# A nanobody against the helices of a bacterial orphan protein

The surface this nanobody covers, on a bacterial orphan protein, is helical and chemically mixed. A cluster of charged side chains lies beside a hydrophobic patch of leucine, valine and tyrosine, followed by a glutamine and a glutamate that offer hydrogen bonds.

Target sequence: MNRKVRGSNFMVTSNFWNNEFPDGEYSKSADEMQYINRILSTVAAQDIPAEKRGQVADYILFSLRHETIESAFKDKLEYLLVQLQEFQAK

Starting nanobody: DVQLQESGGGLVQAGGSLRLSCAASGSLLSFINVGWWRQAPGKEREFVARIRDDGDIGLADSVKGRFTISIDSAENTLALQMNRLKPEDTAVYYCFALGRGTYWGQGTQVTVSS

Predicted complex (target, then binder):
């Protein structure tokens, strides 16, 4: 499964958003969180479906507070969280 | 609602120093990170420095070695010590806190003359 966006025709699909952020509560393993964090470190807030932005912001906040994120992704995820919180304020 | 208020900006000669302070209405250590961003005329706001709640410090490459960021937990204030200032450092400096929301101060002007 190609989990990394590479080159101009790669994109994060709607399957990713529905699979990793389904309606309702869903717990994630450490491996799932590592995968999600890699993907989220490559997207901008406008790439996230509007209906998923709240769940993604909550996920990022949880990940940052529980120190489960590889240091390589922390700065990117913090930046994405700022963008998402500023979108929700609009 | 978190309130952030900057102070310490002003006019300074190149090579000089300034110390910015930011007072917060809630505990600064309750945020994921706190820090400083700046915006020069005609430019987008850019990152300067941050401290995470575990004490990890990040600085923009352009200010490493010249700027120091710190928290005084007894006074609940965030500080930015700016040394060897350059005209390129001229900007409005914003205090910043990240947690359940994103909070910005009103900004303080720093002007560095040649």
């Amino acid at each position: 499964m190609n989990r990394k966006v590479r080159g101009s025709n790669f994109m994060v699909t709607s399957n990713f958003w529905n699979n990793e952020f389904p309606d309702g509560e869903y717990s994630k393993s450490a491996d799932e969180m590592q995968y999600i964090n890699r993907i989220l470190s490559t997207v901008a807030a406008q790439d996230i479906p509007a209906e998923k932005r709240g769940q993604v912001a909550d996920y990022i906040l949880f990940s940052l507070r529980h120190e489960t994120i590889e240091s390589a992704f922390k700065d990117k995820l913090e930046y994405l969280l700022v963008q998402l919180q500023e979108f929700q304020a609009k | 609602d978190v309130q952030l208020q900057e102070s310490g900006g002003g006019l300074v000669q190149a090579g000089g120093s300034l110390r910015l302070s930011c007072a917060a209405s809630g505990s600064l250590l309750s945020f994921i990170n706190v820090g400083w961003w700046r915006q020069a005329p005609g430019k987008e706001r850019e990152f300067v420095a941050r401290i995470r709640d575990d004490g990890d410090i990040g600085l923009a490459d352009s200010v490493k070695g010249r700027f120091t960021i710190s928290i005084d937990s007894a006074e609940n204030t965030l500080a930015l010590q700016m040394n060897r200032l350059k005209p390129e450092d001229t900007a409005v400096y914003y205090c910043f806190a990240l947690g359940r929301g994103t909070y910005w101060g009103q900004g303080t002007q720093v002007t560095v003359s040649s």

All structures here are predicted, and every binding outcome is computed from them rather than measured. Numbering runs sequentially along each chain and follows no antibody scheme.

In the starting model, the binder's CDR1 loop lies against target Leu61, Leu64 and Arg65, while CDR2 forms salt bridges with Asp75 and Glu78. CDR3 covers target Leu81 and Val82 and hydrogen-bonds to Gln85. Each mutant is built on, and compared with, the best design so far, called the incumbent.

## CDR1 and the polar contacts of CDR2 and CDR3

What does L29S do in CDR1? Computed binding stays about level, so the starting design remains the incumbent. Neither leucine nor serine makes a lasting contact with the target, which probably explains why trading a greasy side chain for a small polar one matters so little.

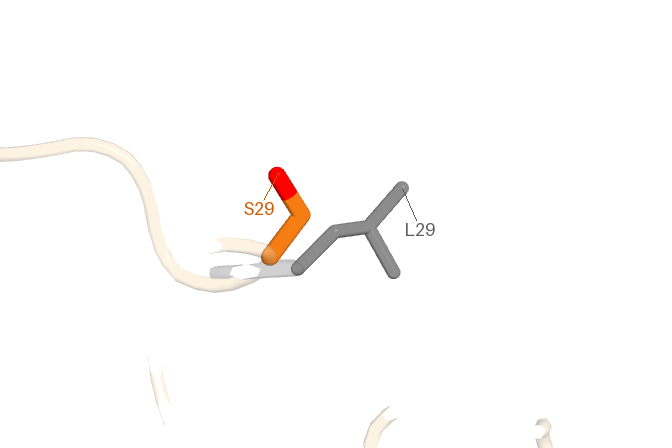
L29S, with the old side chain in gray and the new in orange; target residues, blue in close-ups, are too distant to appear here. Here and below, any dashes link polar atoms that lie close in one sampled model; the text counts only contacts that most of the models share.

How do R52K, R100K and T102D fare together? Computed binding goes down sharply. In the incumbent, binder Arg52 rests against target Lys74, despite their like charges, and forms salt bridges with Asp75 and Glu78. Binder Arg100 and Thr102 both hydrogen-bond to target Gln85. The mutant cannot be placed reliably on the target. Lysine may span two acids less well than arginine's broad tip, but any of the three mutations could be responsible.

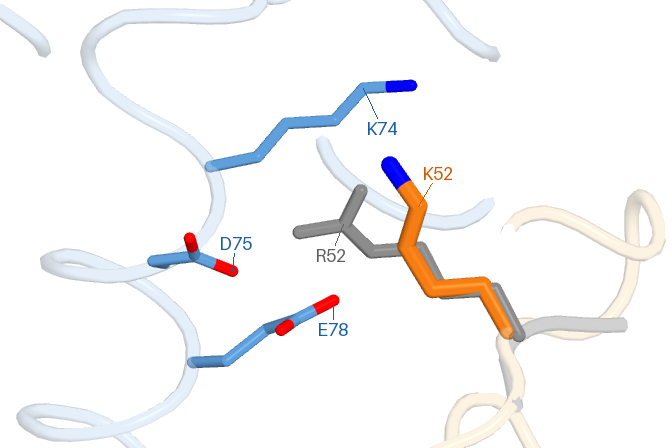
R52K overlaid on the incumbent's pose, beside target Lys74, Asp75 and Glu78.

What about S30E, which puts an acid in CDR1? Computed binding is essentially unchanged, and the mutation is not kept. Binder Ser30 has a backbone hydrogen bond with target Arg65, whereas glutamate only grazes that residue. The charges are complementary, yet no salt bridge forms in the model.

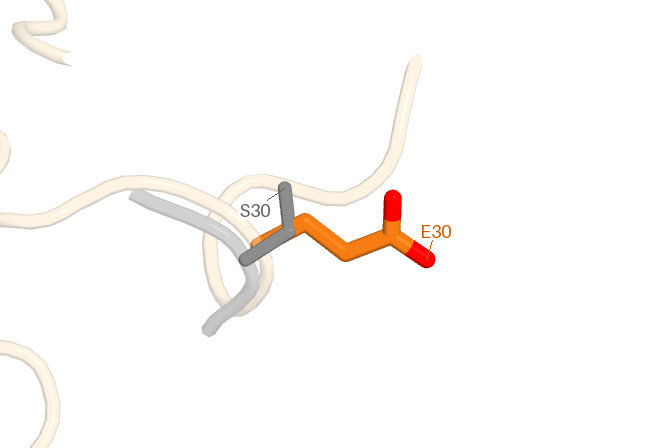
S30E, with no target residue near enough to be drawn.

## CDR3 and the hydrophobic patch

What happens with G101L in CDR3? Computed binding falls a long way. Binder Gly101 only brushes target Gln85, and with leucine there the model finds no dependable pose. So faint a contact does not explain the loss, though leucine might disturb the shape of a loop whose neighboring residues bond to Gln85.

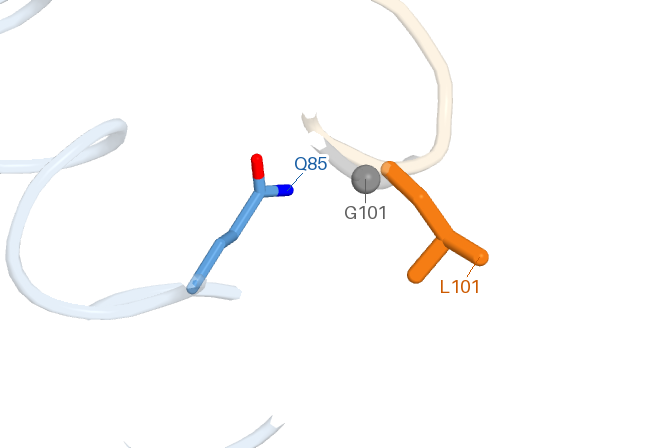
G101L beside target Gln85.

How does the same loop respond to L98E? Computed binding goes down steeply. Binder Leu98 nestles against target Glu78, Leu81 and Val82, while the glutamate version has no convincing placement. A likely reason is that a negative charge suits neither the two hydrophobic residues nor the acid beside them.

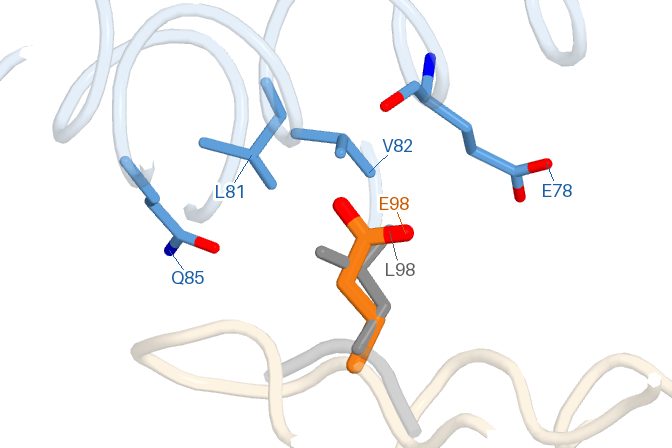
L98E overlaid on the incumbent's pose, with target Glu78, Leu81, Val82 and Gln85.

## CDR2 and its neighboring loops

What comes of combining S30D, R52K and L98A? There is a large drop in computed binding. The mutations touch the backbone bond to target Arg65, the salt bridges to Asp75 and Glu78, and the packing on Leu81 and Val82, and no trustworthy pose remains. Alanine is probably too short to fill leucine's space, but its share cannot be separated out.

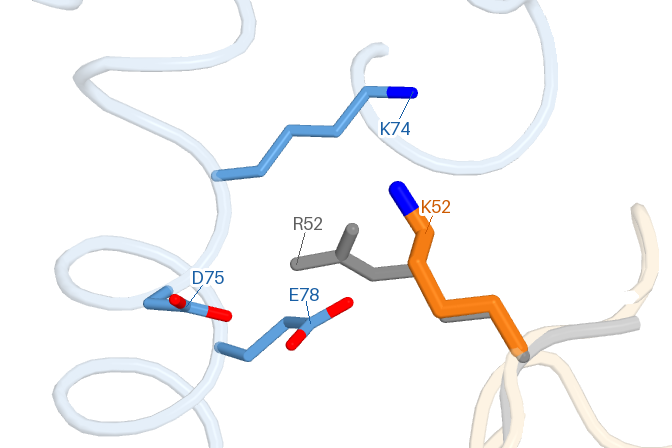
R52K superimposed on the incumbent's pose, near target Lys74, Asp75 and Glu78.

And R50H with R52Y and G101H? Computed binding again goes far down. Binder Arg50 pairs with target Asp75, and Arg52 with both Asp75 and Glu78, while Gly101 hardly meets the target. The mutant's arrangement is uncertain. Tyrosine is neutral and histidine mostly so, which makes lost charge pairing a plausible cause.

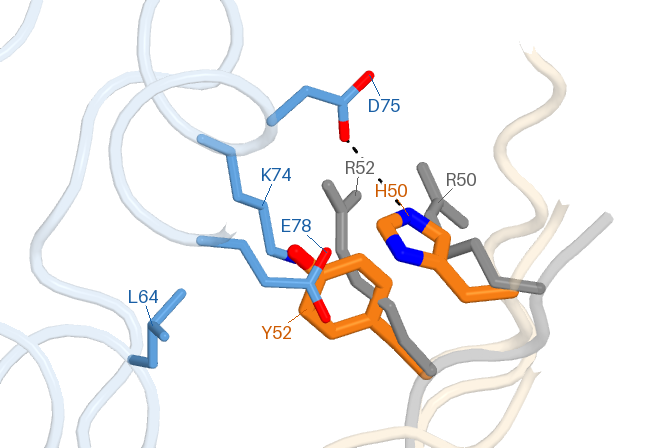
R52Y and R50H with target Leu64, Lys74, Asp75 and Glu78.

## The loop along target Gln85

What if G101H comes with S30G and R100G instead? Computed binding goes up, and this mutant becomes the incumbent. Binder Gly30 gives up the bond to target Arg65. Gly100 keeps the backbone bond to target Gln85, which needs no arginine side chain, and His101 lightly touches target Gln85 and Ala89. Elsewhere, the binder's framework residues Trp37 and Trp104 gain packing against target Val82.

The altered loops may let the framework settle closer, though no single mutation can take the credit. The result does show that position 101 need not be glycine, and it points to the arginine replacements as the previous mutant's likelier problem.

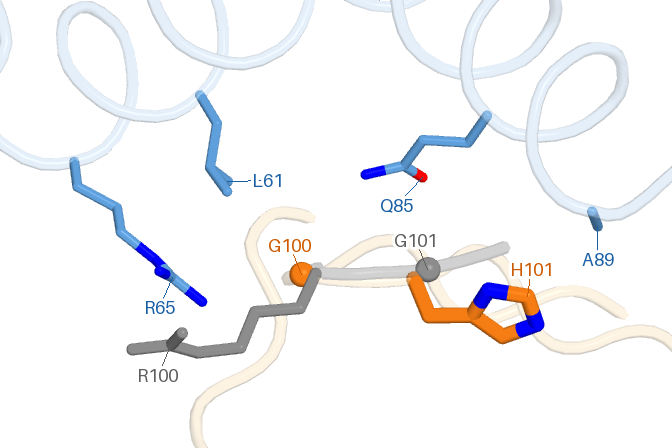
R100G and G101H with target Leu61, Arg65, Gln85 and Ala89.

What does removing a methyl group with T102S do? Computed binding rises, and Ser102 joins the three mutations already in the incumbent. Serine retains threonine's hydroxyl and both the backbone and side-chain hydrogen bonds to target Gln85. Binder Phe96 picks up packing on target Val82, a contact also seen in the starting design. The smaller side chain may ease the fit around this patch.

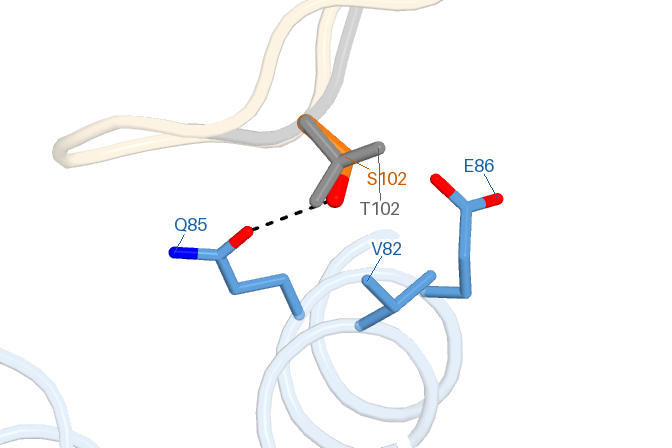
T102S with target Val82, Gln85 and Glu86.

Where do R50H, G100Q and H101N lead? Computed binding goes down, so the incumbent stays. Binder Arg50 by now bridges both target Asp75 and Glu78, whereas histidine scarcely reaches Glu78. Binder Asn33 also loses its hydrogen bond to Glu78, and Trp104 its packing on target Val82. The new Gln100 and Asn101 meet target Gln85 much as their predecessors do, so the missing salt bridges are the leading suspect, although R50H is not tested alone.

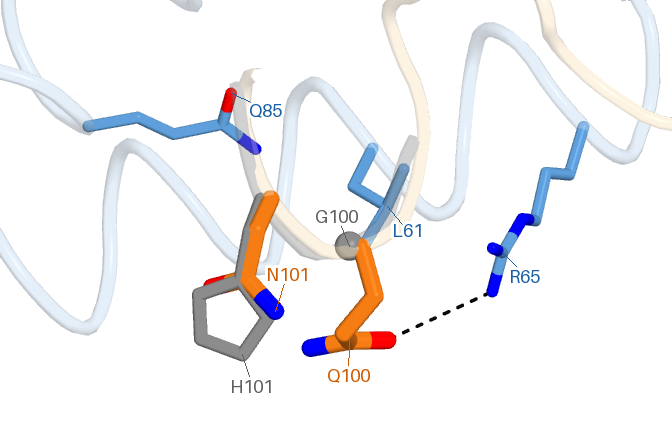
G100Q and H101N with target Leu61, Arg65 and Gln85.

## Where the target's acids meet the hydrophobic patch

How does the design take R52Y, L98Y and S102I? Computed binding drops heavily. The mutations remove the charge facing target Asp75 and Glu78, enlarge the residue on Leu81 and Val82, and delete a hydroxyl that bonds to Gln85. Each could hurt, and there is no reliable pose to help tell them apart.

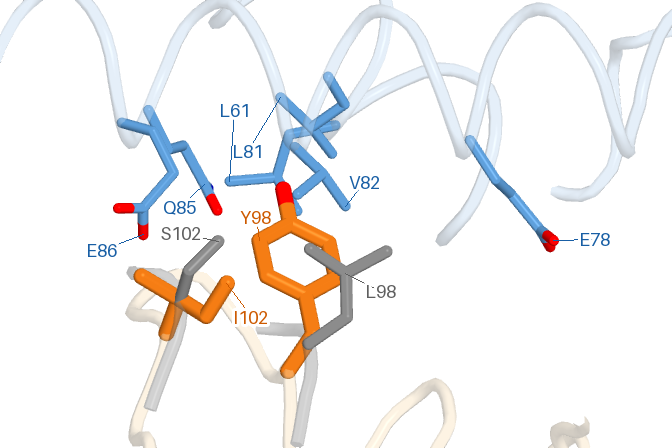
L98Y and S102I overlaid on the incumbent's pose, with target Glu78, Leu81, Val82 and Gln85 among the residues drawn.

What follows from R50K, R52E and S102Y? Computed binding goes down by a wide margin, and the binder shifts on the target. Its Lys50 keeps the salt bridges to Asp75 and Glu78 but lies near the target's positive Lys74. Binder Glu52 pairs with Lys74, at the price of the old salt bridges and an unfavorable approach to Glu78. Binder Tyr102 leans on target Leu81 and Val82 and keeps only the backbone bond to Gln85.

Binder His101 gains packing on Gln85, but Phe96 and Leu98 lose theirs on Val82, Leu98 comes off Glu78, and binder Asp53 nears the like-charged target Glu67. The new contacts apparently do not make up for those displaced.

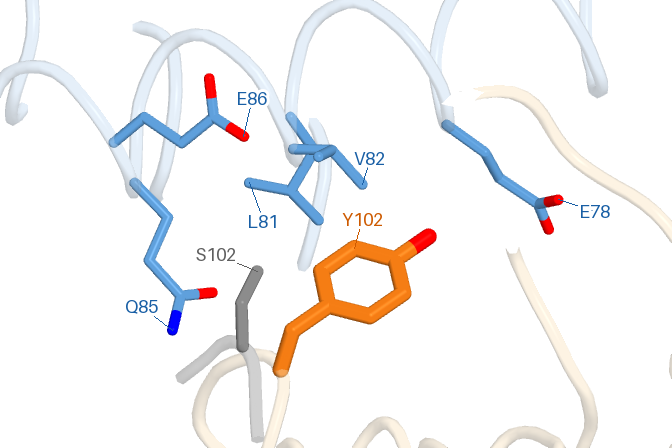
S102Y with target Glu78, Leu81, Val82, Gln85 and Glu86.

What is the effect of R50Y, R52L and L98Y? Computed binding sinks far below the incumbent's. Neither replacement for the arginines can form a salt bridge with target Asp75 or Glu78, and tyrosine brings a wide ring to the leucine's site on Leu81 and Val82. No credible pose emerges, and the causes remain entangled.

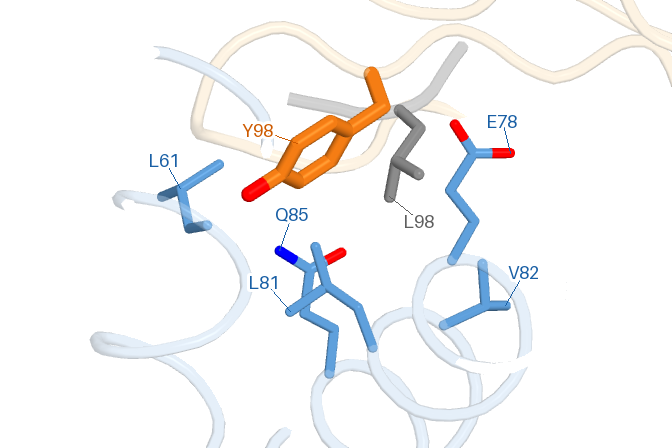
L98Y placed on the incumbent's pose, near target Leu61, Glu78, Leu81, Val82 and Gln85.

What about L98I alone? Computed binding goes down a great deal. Isoleucine matches leucine in size and is similarly hydrophobic, yet the packing on target Glu78, Leu81 and Val82 gives way to an uncertain placement. It branches closer to the backbone, which suggests that this site depends on shape as well as hydrophobicity.

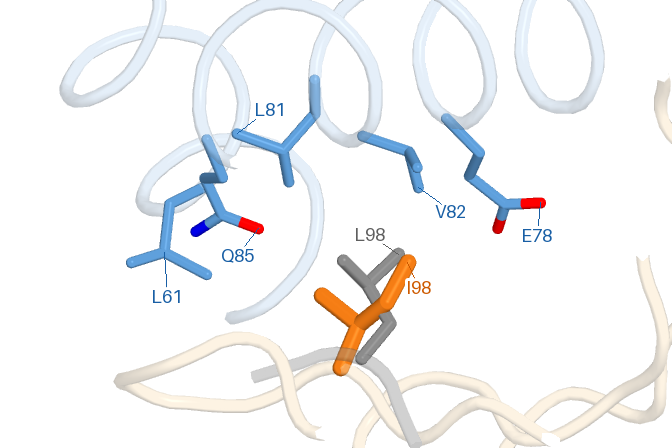
L98I with target Leu61, Glu78, Leu81, Val82 and Gln85.

How do R52K, L98F and G99K work out? The fall in computed binding is large, and the model settles on no clear pose. Besides altering the partners of the target's acids and hydrophobic patch, this mutant adds a long, charged side chain at binder position 99, whose backbone bonds to target Gln85. Crowding is possible, but no mutation is isolated.

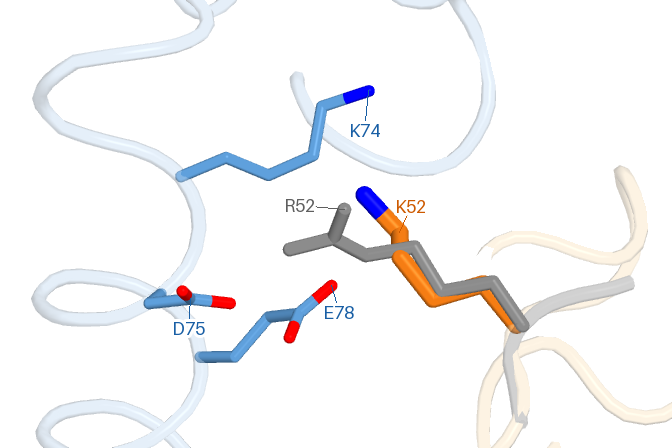
R52K laid over the incumbent's pose, with target Lys74, Asp75 and Glu78.

And what does L98Y do by itself? Computed binding goes down sharply, leaving the incumbent in place. With tyrosine replacing the leucine on target Glu78, Leu81 and Val82, the binder has no dependable position. This mutation would be enough to account for the losses in both triple mutants containing it, and it supports the inference that the site is selective for leucine's shape.

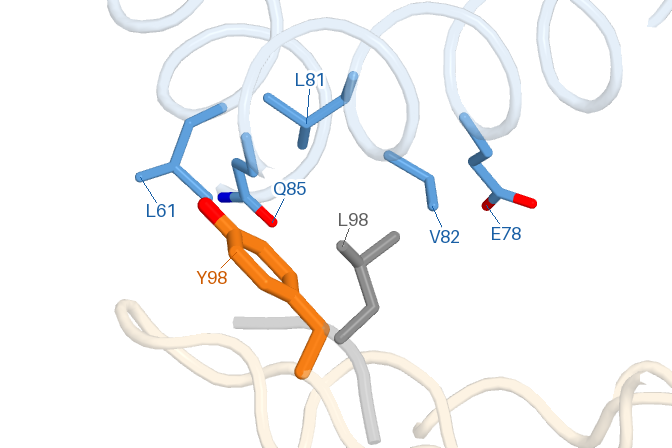
L98Y overlaid on the incumbent's pose, beside target Leu61, Glu78, Leu81, Val82 and Gln85.

## The whole interface

The best design carries S30G, R100G, G101H and T102S. Its computed binding is far above that of the start, and its interface is predicted with moderate confidence.

Final sequence: DVQLQESGGGLVQAGGSLRLSCAASGSLLGFINVGWWRQAPGKEREFVARIRDDGDIGLADSVKGRFTISIDSAENTLALQMNRLKPEDTAVYYCFALGGHSYWGQGTQVTVSS

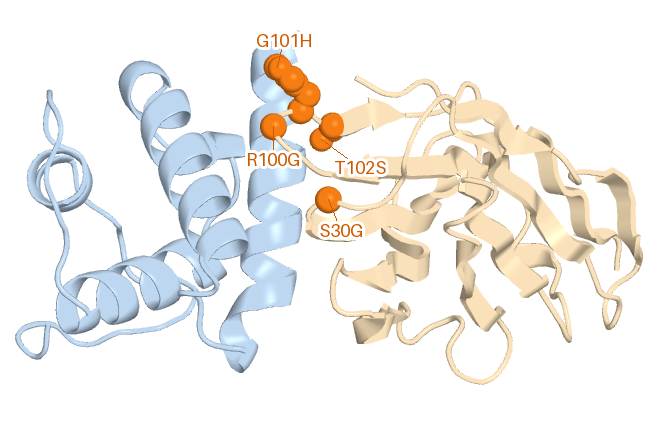
The final complex, with the target in pale blue, the binder in pale orange and the side chains that differ from the start as orange spheres.

The predictions favor positive side chains facing target Asp75 and Glu78, supplied by binder Arg50 and Arg52 and supported by a hydrogen bond from Asn33. Every mutant replacing either arginine does worse, although always alongside other mutations. On the hydrophobic patch they favor leucine at binder position 98, with binder Trp37, Phe96 and Trp104 gathered around target Val82. Along target Gln85, they favor backbone bonds from binder positions 99, 100 and 102, with a small hydroxyl side chain at 102.

Binder positions 29 and 30 appear more forgiving. The changes to avoid, by these predictions, are neutral or acidic replacements for the CDR2 arginines, leucine at 101, and a charged, aromatic or differently branched residue in place of Leu98.